The target is a thioesterase from Hyphomicrobiales.

Target sequence: MAVEARRLEPVDGVFGIAAASRVLIETLPSWMQELGLLVEAVEAGRPASAPPDWQPGAIVRLPFSVRLARGGIVCSQALMAAADTAMALACAAVWNGQRPTSAVDQTIHFLRPANVDILADARIVRIGRNTVFGRVSLSSAVDGREIGMVSTAYAIL

Starting minibinder: SKLTDEEVQKVERFVVKQAIENGSENINEVLDILDSVLSAKEKFIEVAKTLFESGNPEVLEELLELVKDLSPEIYEAVVKSLSN

In silico complex, binder last:
Amino acid sequence: MAVEARRLEPVDGVFGIAAASRVLIETLPSWMQELGLLVEAVEAGRPASAPPDWQPGAIVRLPFSVRLARGGIVCSQALMAAADTAMALACAAVWNGQRPTSAVDQTIHFLRPANVDILADARIVRIGRNTVFGRVSLSSAVDGREIGMVSTAYAIL
Amino acid sequence: SKLTDEEVQKVERFVVKQAIENGSENINEVLDILDSVLSAKEKFIEVAKTLFESGNPEVLEELLELVKDLSPEIYEAVVKSLSN
């Protein structure tokens, strides 16, 4: 139905790439917009081919940029920003929308340097009454090598 | 002419990335189309029309090539829709 463009309405029932991208555009401050974060995937529901250990989540791409590099290597601040953003989208995917949260604990281990695009694959480990526990795998978009691992806890406000 | 969810997301990622990188004033319109209840084919037609009307021929050409690689049938429908 492409007769009238203005009859196209967003449908609040599926949190996908467009919804996640709107979250980034509307909620990130301008300096974070310059990171160029892109939504790579949203997995609110289990895919048909999902492995047994699949968890709901979202994947964010951090494009490589010399502006975000120190000595040719992606800086840790950009990696942490990508991981935190991916977790926010993972939560939004599970809740089919955003809810206020406050970071309680974020622990990152840097395993390898990288000078390529990074995929931040955020997964919801558990949602309790007042807390979300998550994990983010940071990997090279080129060859899948693990760049870092992040454990997160958020208070649900 | 069915695309997998992964193939649809590939097109969606491309469209959103281009709208952001080119500073598109139509970004909200593009997001509304992608977030709608339309079928993948209908969404791609509406996005293509938006790009055509806004004067983004290079992005439109890349979109058409991507869609053609995924489904020649959907590609032909999109091209036909632009001929009106």
């Amino acid at each position: 139905m492409a007769v009238e463009a203005r009859r196209l309405e967003p449908v609040d029932g599926v949190f996908g790439i467009a919804a996640a991208s709107r979250v980034l555009i509307e909620t990130l401050p301008s300096w974070m917009q310059e990171l160029g974060l892109l939504v790579e995937a949203v997995e609110a529901g289990r895919p048909a081919s999902a492995p047994p250990d699949w968890q709901p989540g979202a994947i964010v791409r951090l494009p490589f940029s010399v502006r975000l590099a120190r000595g040719g290597i992606v800086c840790s601040q950009a990696l942490m920003a990508a991981a935190d953003t991916a977790m926010a989208l993972a939560c939004a995917a599970v809740w089919n929308g955003q809810r206020p949260t406050s970071a309680v604990d974020q622990t990152i281990h840097f395993l390898r340097p990288a000078n390529v695009d990074i995929l931040a694959d955020a997964r919801i480990v558990r949602i309790g009454r007042n807390t979300v526990f998550g994990r983010v795998s940071l990997s090279s978009a080129v060859d899948g090598r693990e760049i870092g691992m992040v454990s997160t806890a958020y208070a649900i406000l | 002419s069915k695309l997998t969810d992964e193939e649809v997301q590939k097109v969606e990622r491309f469209v959103v990335k281009q709208a952001i990188e080119n500073g598109s004033e139509n970004i909200n319109e593009v997001l509304d189309i992608l977030d709608s209840v339309l079928s993948a084919k209908e969404k791609f037609i509406e996005v293509a029309k938006t790009l055509f009307e806004s004067g983004n021929p290079e992005v439109l050409e890349e979109l058409l090539e991507l869609v053609k690689d995924l489904s020649p049938e959907i590609y032909e429908a999109v091209v036909k829709s632009l001929s009106n």

All structures and binding outcomes here were predicted by computation, and none was measured.

## Trial 1

V16M changed a binder valine in helix 1 that grazed target I17 and S21, and L38P replaced a loop leucine resting on target L8. Carrying both, the binder was predicted to bind far worse than its parent, the starting design. No reliable bound structure emerged. Methionine may have crowded the interface, or proline may have distorted the loop.

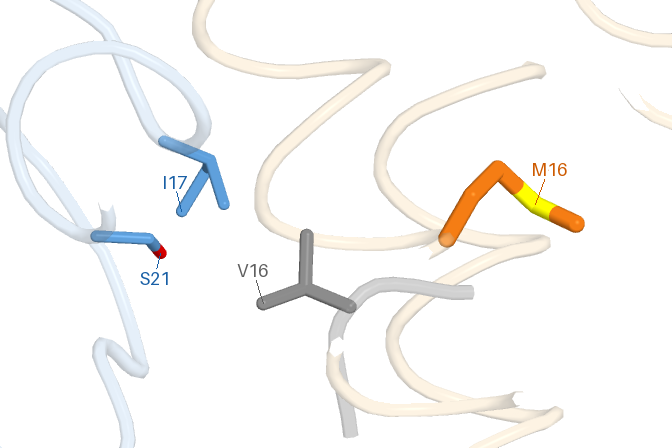
V16M overlaid on the parent's pose near target I17 and S21, with the old side chain gray, the new one orange and target residues blue. These views use one predicted model apiece and draw its polar contacts as dashes; only those that persist from model to model count as bonds in the text.

## Trial 2

Q9H and E12R replaced two residues lying against target I17, while D32A removed an aspartate salt-bridged to target R22. With these introduced, predicted binding weakened sharply, and the binder could not be placed reliably. Losing two acids and adding an arginine plausibly made a poor match for the positive target R22.

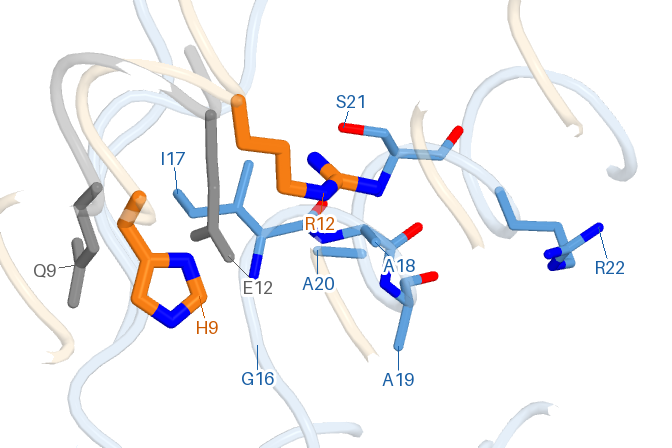
Q9H and E12R on the parent's pose, with target residues G16 through R22.

## Trial 3

This trial combined R13N, I20M and L31S. Binder R13 had hydrogen-bonded to the backbone of target E40, I20 had touched target I25, and L31 had covered target A18 and R22. The variant fell far short of the parent in modelled binding, with no dependable pose. Asparagine may have lacked the reach, and serine offers little nonpolar surface.

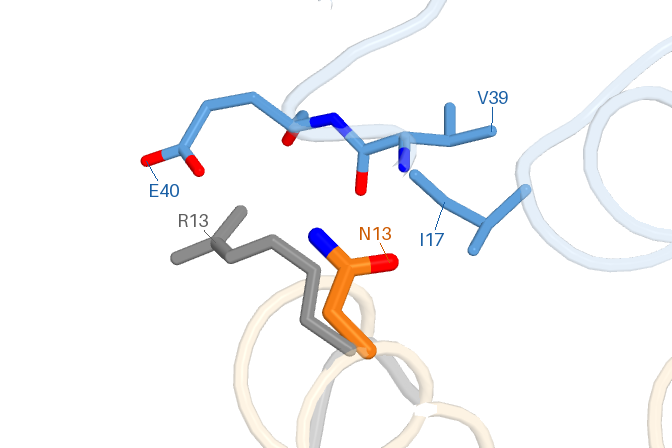
R13N on the parent's pose, with target I17, V39 and E40.

## Trial 4

V37H changed a loop residue touching target V11, and E46F a helix 3 residue with no lasting target contact. Carrying the pair, the binder was about unchanged in predicted binding, so the parent stayed. H37 lay against target D12 and F46 found no steady partner, suggesting an even trade of one loop contact for another.

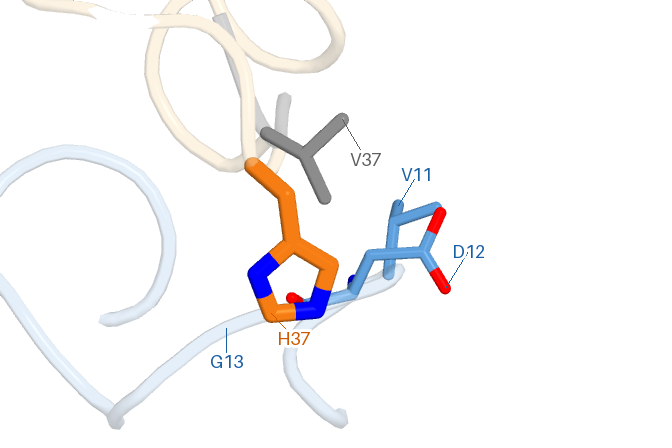
V37H beside target V11, D12 and G13.

## Trial 5

N28D and D35S both fell in helix 2. Binder N28 had only brushed target R22, while D35 had touched target P10 and shared a backbone hydrogen bond with target V11. With these introduced, predicted binding improved, and the variant became the parent.

D28 formed a salt bridge with target R22 and hydrogen-bonded to it through its own backbone. S35 lightly touched target V11, D12, A18 and A19, and binder L34 settled against target A18. A second acid for the arginine probably helped, as may the removal of negative charge near target D12, but neither mutation was tested alone.

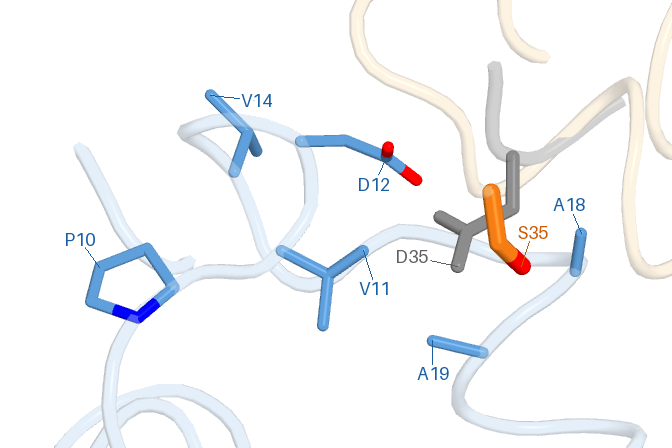
D35S among target P10, V11, D12, V14, A18 and A19.

## Trial 6

Next came V16Q, L31M and S36D. Binder V16 had grazed target I17, A18 and S21, L31 had rested on target A18 and R22, and S36 had brushed target D12. This variant badly underperformed the parent in predicted binding and gave no trustworthy complex. Possible causes were a polar amide beside nonpolar residues and an acid beside target D12.

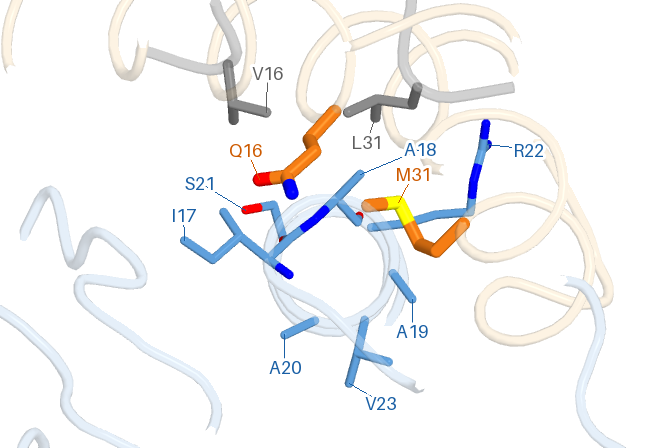
L31M and V16Q on the parent's pose, with target residues I17 through V23.

## Trial 7

L31F alone enlarged the helix 2 residue lying on target A18 and R22. Carrying it, the binder was improved in predicted binding and became the parent.

F31 kept both contacts and also reached target S21 and I25, while binder V16 closed onto target A18. The broad aromatic ring apparently spanned successive turns of the target helix better than leucine did.

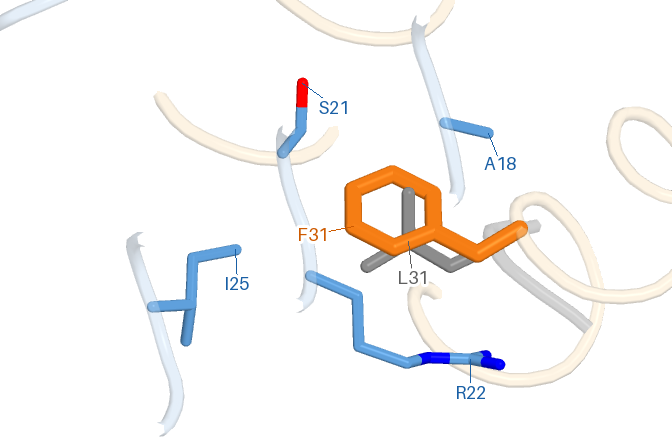
L31F against target A18, S21, R22 and I25.

## Trial 8

S54K changed a helix 3 serine that had no consistent contact with the target. With it introduced, computed binding weakened greatly, and no pose could be trusted. The contacts did not explain this result.

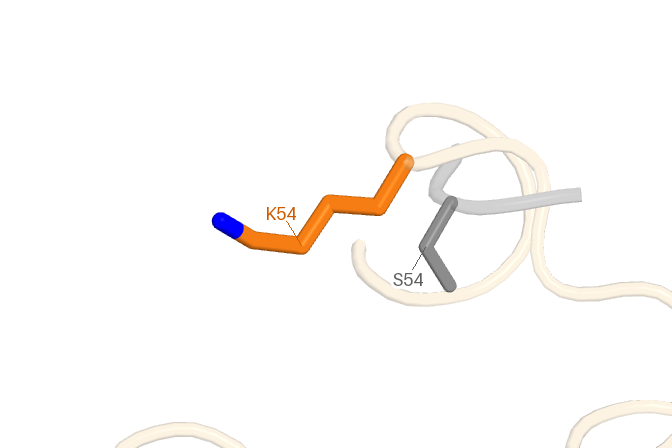
S54K on the parent's pose, with no target residue close enough to draw.

## Trial 9

E12F, F31L and S35A came together. Binder E12 had touched target I17, and F31 had covered target A18, S21, R22 and I25. In this parent, S35 hydrogen-bonded to the backbones of target V14 and A19. The variant trailed the parent by a wide margin in predicted binding, with its placement uncertain. It undid the favorable phenylalanine and removed the hydroxyl serving target A19, both likely costs.

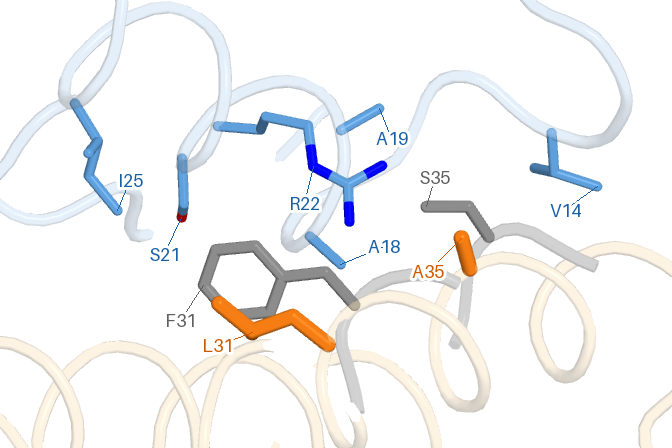
F31L and S35A on the parent's pose, with target V14, A18, A19, S21, R22 and I25.

## Trial 10

The mutations were V16A, D28G and L34I. Binder V16 had rested on target I17 and A18, D28 had paired with target R22, and L34 had touched target A18. Carrying all three, the binder was severely impaired in modelled binding and had no reliable pose. Glycine removed a charge and may have loosened helix 2, while the other mutations may have spoiled the nonpolar fit.

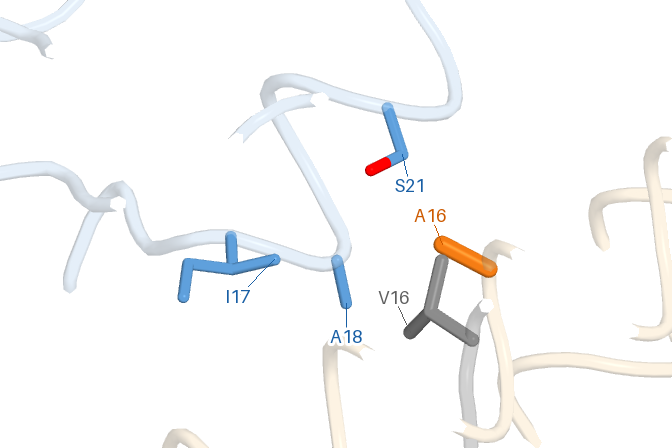
V16A near target I17, A18 and S21.

## Trial 11

V16I enlarged the valine against target I17 and A18, and D32N neutralized a salt-bridge partner of target R22. With these introduced, predicted binding dropped steeply, leaving no credible complex. Asparagine keeps aspartate's shape, so the lost charge was a reasonable suspect, though isoleucine's extra bulk could also have mattered.

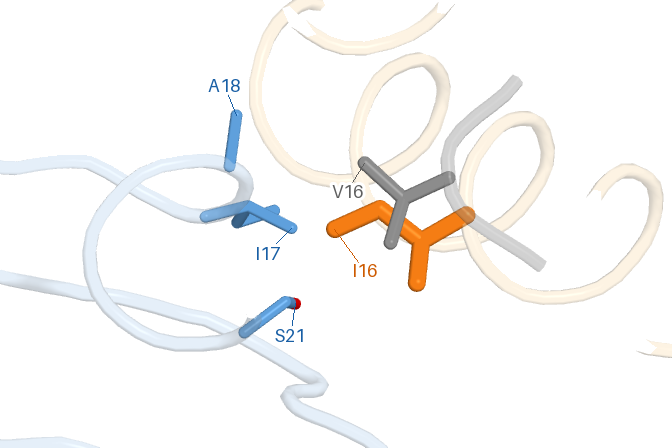
V16I on the parent's pose, with target I17, A18 and S21.

## Trial 12

D32S replaced the same partner of target R22, and L34K replaced the leucine on target A18. The variant was predicted to bind far less well than the parent, and its position was unresolved. Removing an acid while putting lysine on a nonpolar contact probably suited neither target residue.

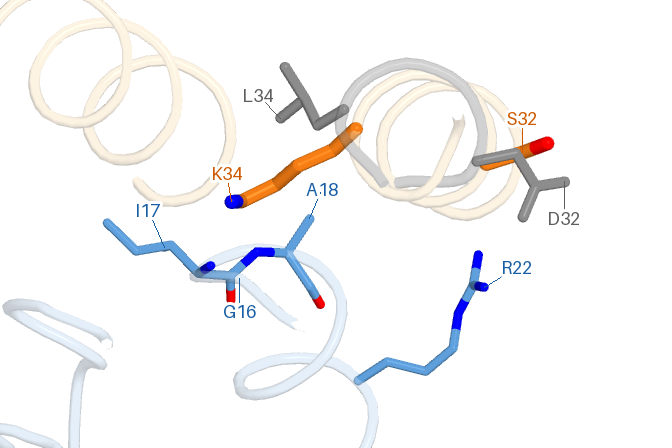
L34K and D32S on the parent's pose, with target G16, I17, A18 and R22.

## Trial 13

R13V replaced the arginine hydrogen-bonded to the backbone of target E40, and K17E reversed the charge of a lysine touching target L38. Carrying both, the binder was much poorer in predicted binding, with no convincing pose. Valine cannot make that side-chain hydrogen bond, and a more acidic helix 1 may have repelled target E40.

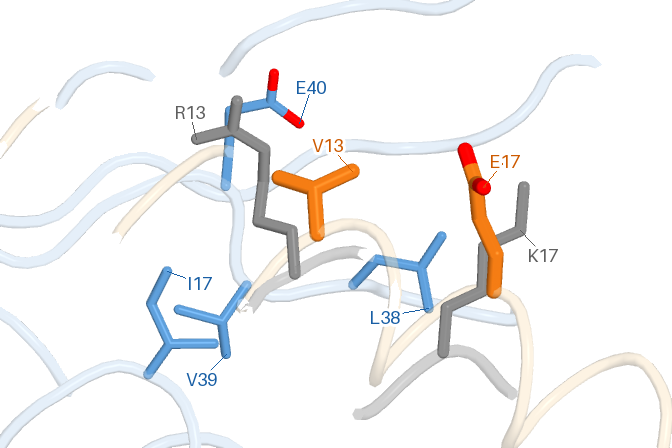
R13V and K17E on the parent's pose, with target I17, L38, V39 and E40.

## Trial 14

V16A shortened the residue on target I17 and A18, and F31T replaced the ring across target A18, S21, R22 and I25. With these introduced, computed binding weakened drastically and no dependable structure resulted. The smaller side chains likely left too much of the target helix uncovered.

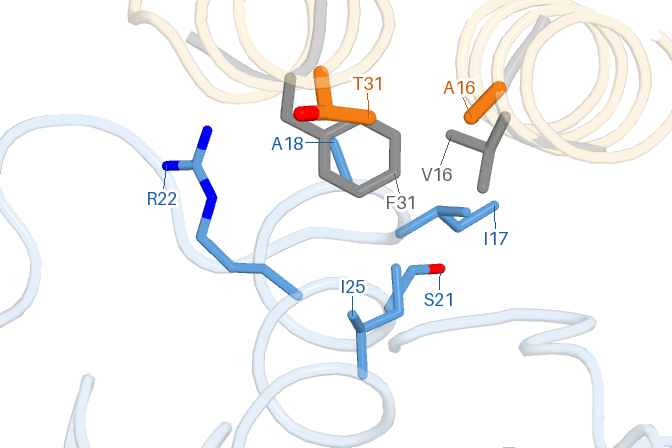
F31T and V16A on the parent's pose, with target I17, A18, S21, R22 and I25.

## Trial 15

D5Q neutralized an aspartate early in helix 1 that had no steady target partner. This variant greatly underperformed the parent in predicted binding and could not be positioned with confidence. No contact made by D5 accounted for the loss.

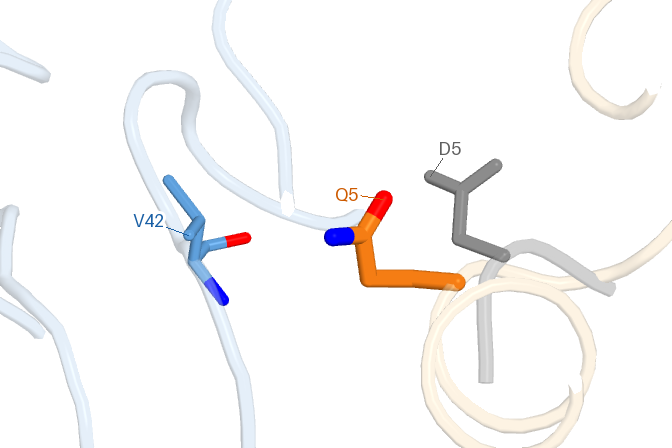
D5Q on the parent's pose, near target V42.

## Trial 16

D5Q was tried again, now with V37R and S81A. Binder V37 had grazed target G13 and V14, while neither D5 nor S81, in helix 5, had a lasting contact. Carrying the three, the binder was improved in predicted binding and became the parent.

R37 rested against target G13, Q5 brushed target V42, E43, G45 and P47, and A81 had no steady partner. Arginine may have suited a target loop containing the acidic D12. Since D5Q alone had fared badly, the gain presumably depended on one or both of its companions.

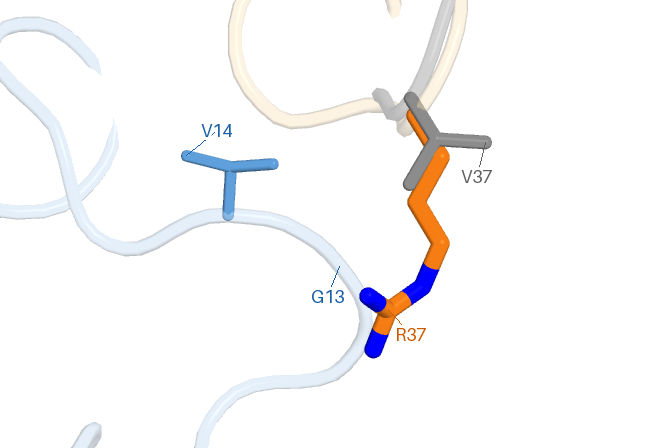
V37R beside target G13 and V14.

## Trial 17

D28P replaced an aspartate bonded to target R22, and F31L shrank the residue covering target A18, S21, R22 and I25. With these introduced, predicted binding became much weaker.

P28 only skimmed target R22, without the salt bridge or hydrogen bond, and L31 no longer reached target S21 or I25. Binder V16 also lost its packing against target I17 and A18, and S35 its hydrogen bond to target A19. This suggested that positions 28 and 31 together helped seat the surrounding interface.

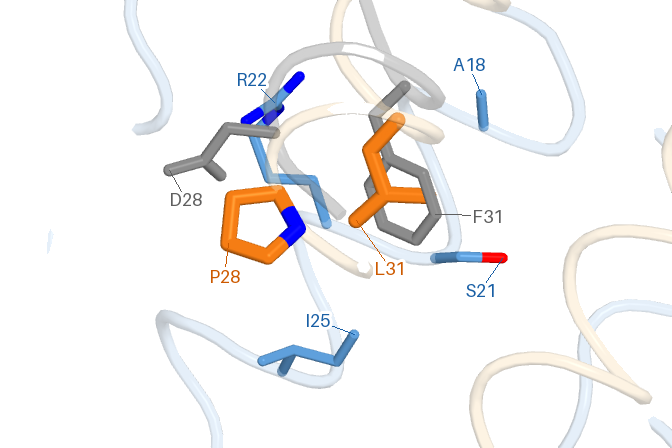
F31L and D28P with target A18, S21, R22 and I25.

## Trial 18

E12I, I20Y and D32Q changed residues that had contacted target I17, I25 and R22, respectively. The variant fell far below the parent in modelled binding, with no reliable pose. Tyrosine may have been too bulky beside target I25, and glutamine could not preserve the salt bridge.

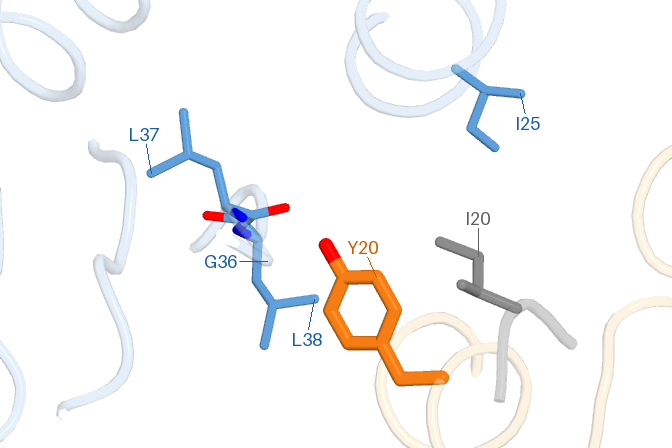
I20Y on the parent's pose, with target I25, G36, L37 and L38.

## The final design

The best design came from trial 16. It carried D5Q, N28D, L31F, D35S, V37R and S81A, and was predicted to bind far better than the start, with a confidently modelled interface.

Final sequence: SKLTQEEVQKVERFVVKQAIENGSENIDEVFDILSSRLSAKEKFIEVAKTLFESGNPEVLEELLELVKDLSPEIYEAVVKALSN

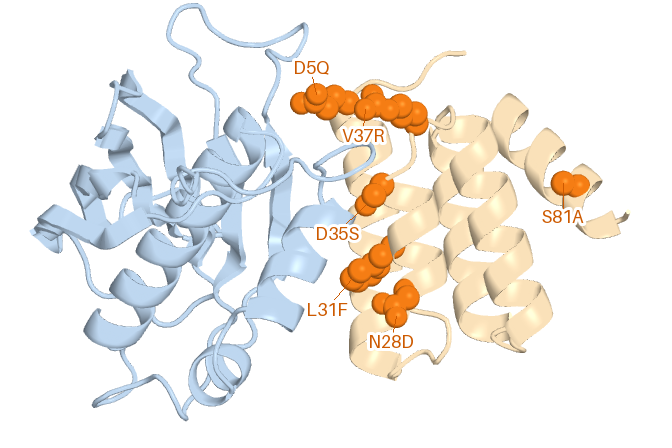
The whole final complex, with the target pale blue, the binder pale orange and side chains that differ from the start as orange spheres.

The predictions favored nonpolar cover over target I17, A18 and I25, supplied by binder V16, I20, F31 and L34. Phenylalanine at 31 had the cleanest support, as the only gain from a single mutation. They also favored aspartates at binder 28 and 32, both paired with target R22. Every variant that lost either acid did far worse, although each carried other mutations too.

Around that center, the favored design used polar side chains to reach the target backbone: binder Q9 to target V42, R13 to target E40 (with a salt bridge as well), and S35 to target A19. Binder Q9, E12 and R13 also leaned on target I17, and R37 on target G13.

The predictions argued, mostly through combined mutations, against shrinking or polarizing the nonpolar contacts, removing negative charge near target R22, and giving up those hydrogen bonds. Positions without steady target contacts were not automatically safe either, since S54K and D5Q each sharply lowered predicted binding when made alone.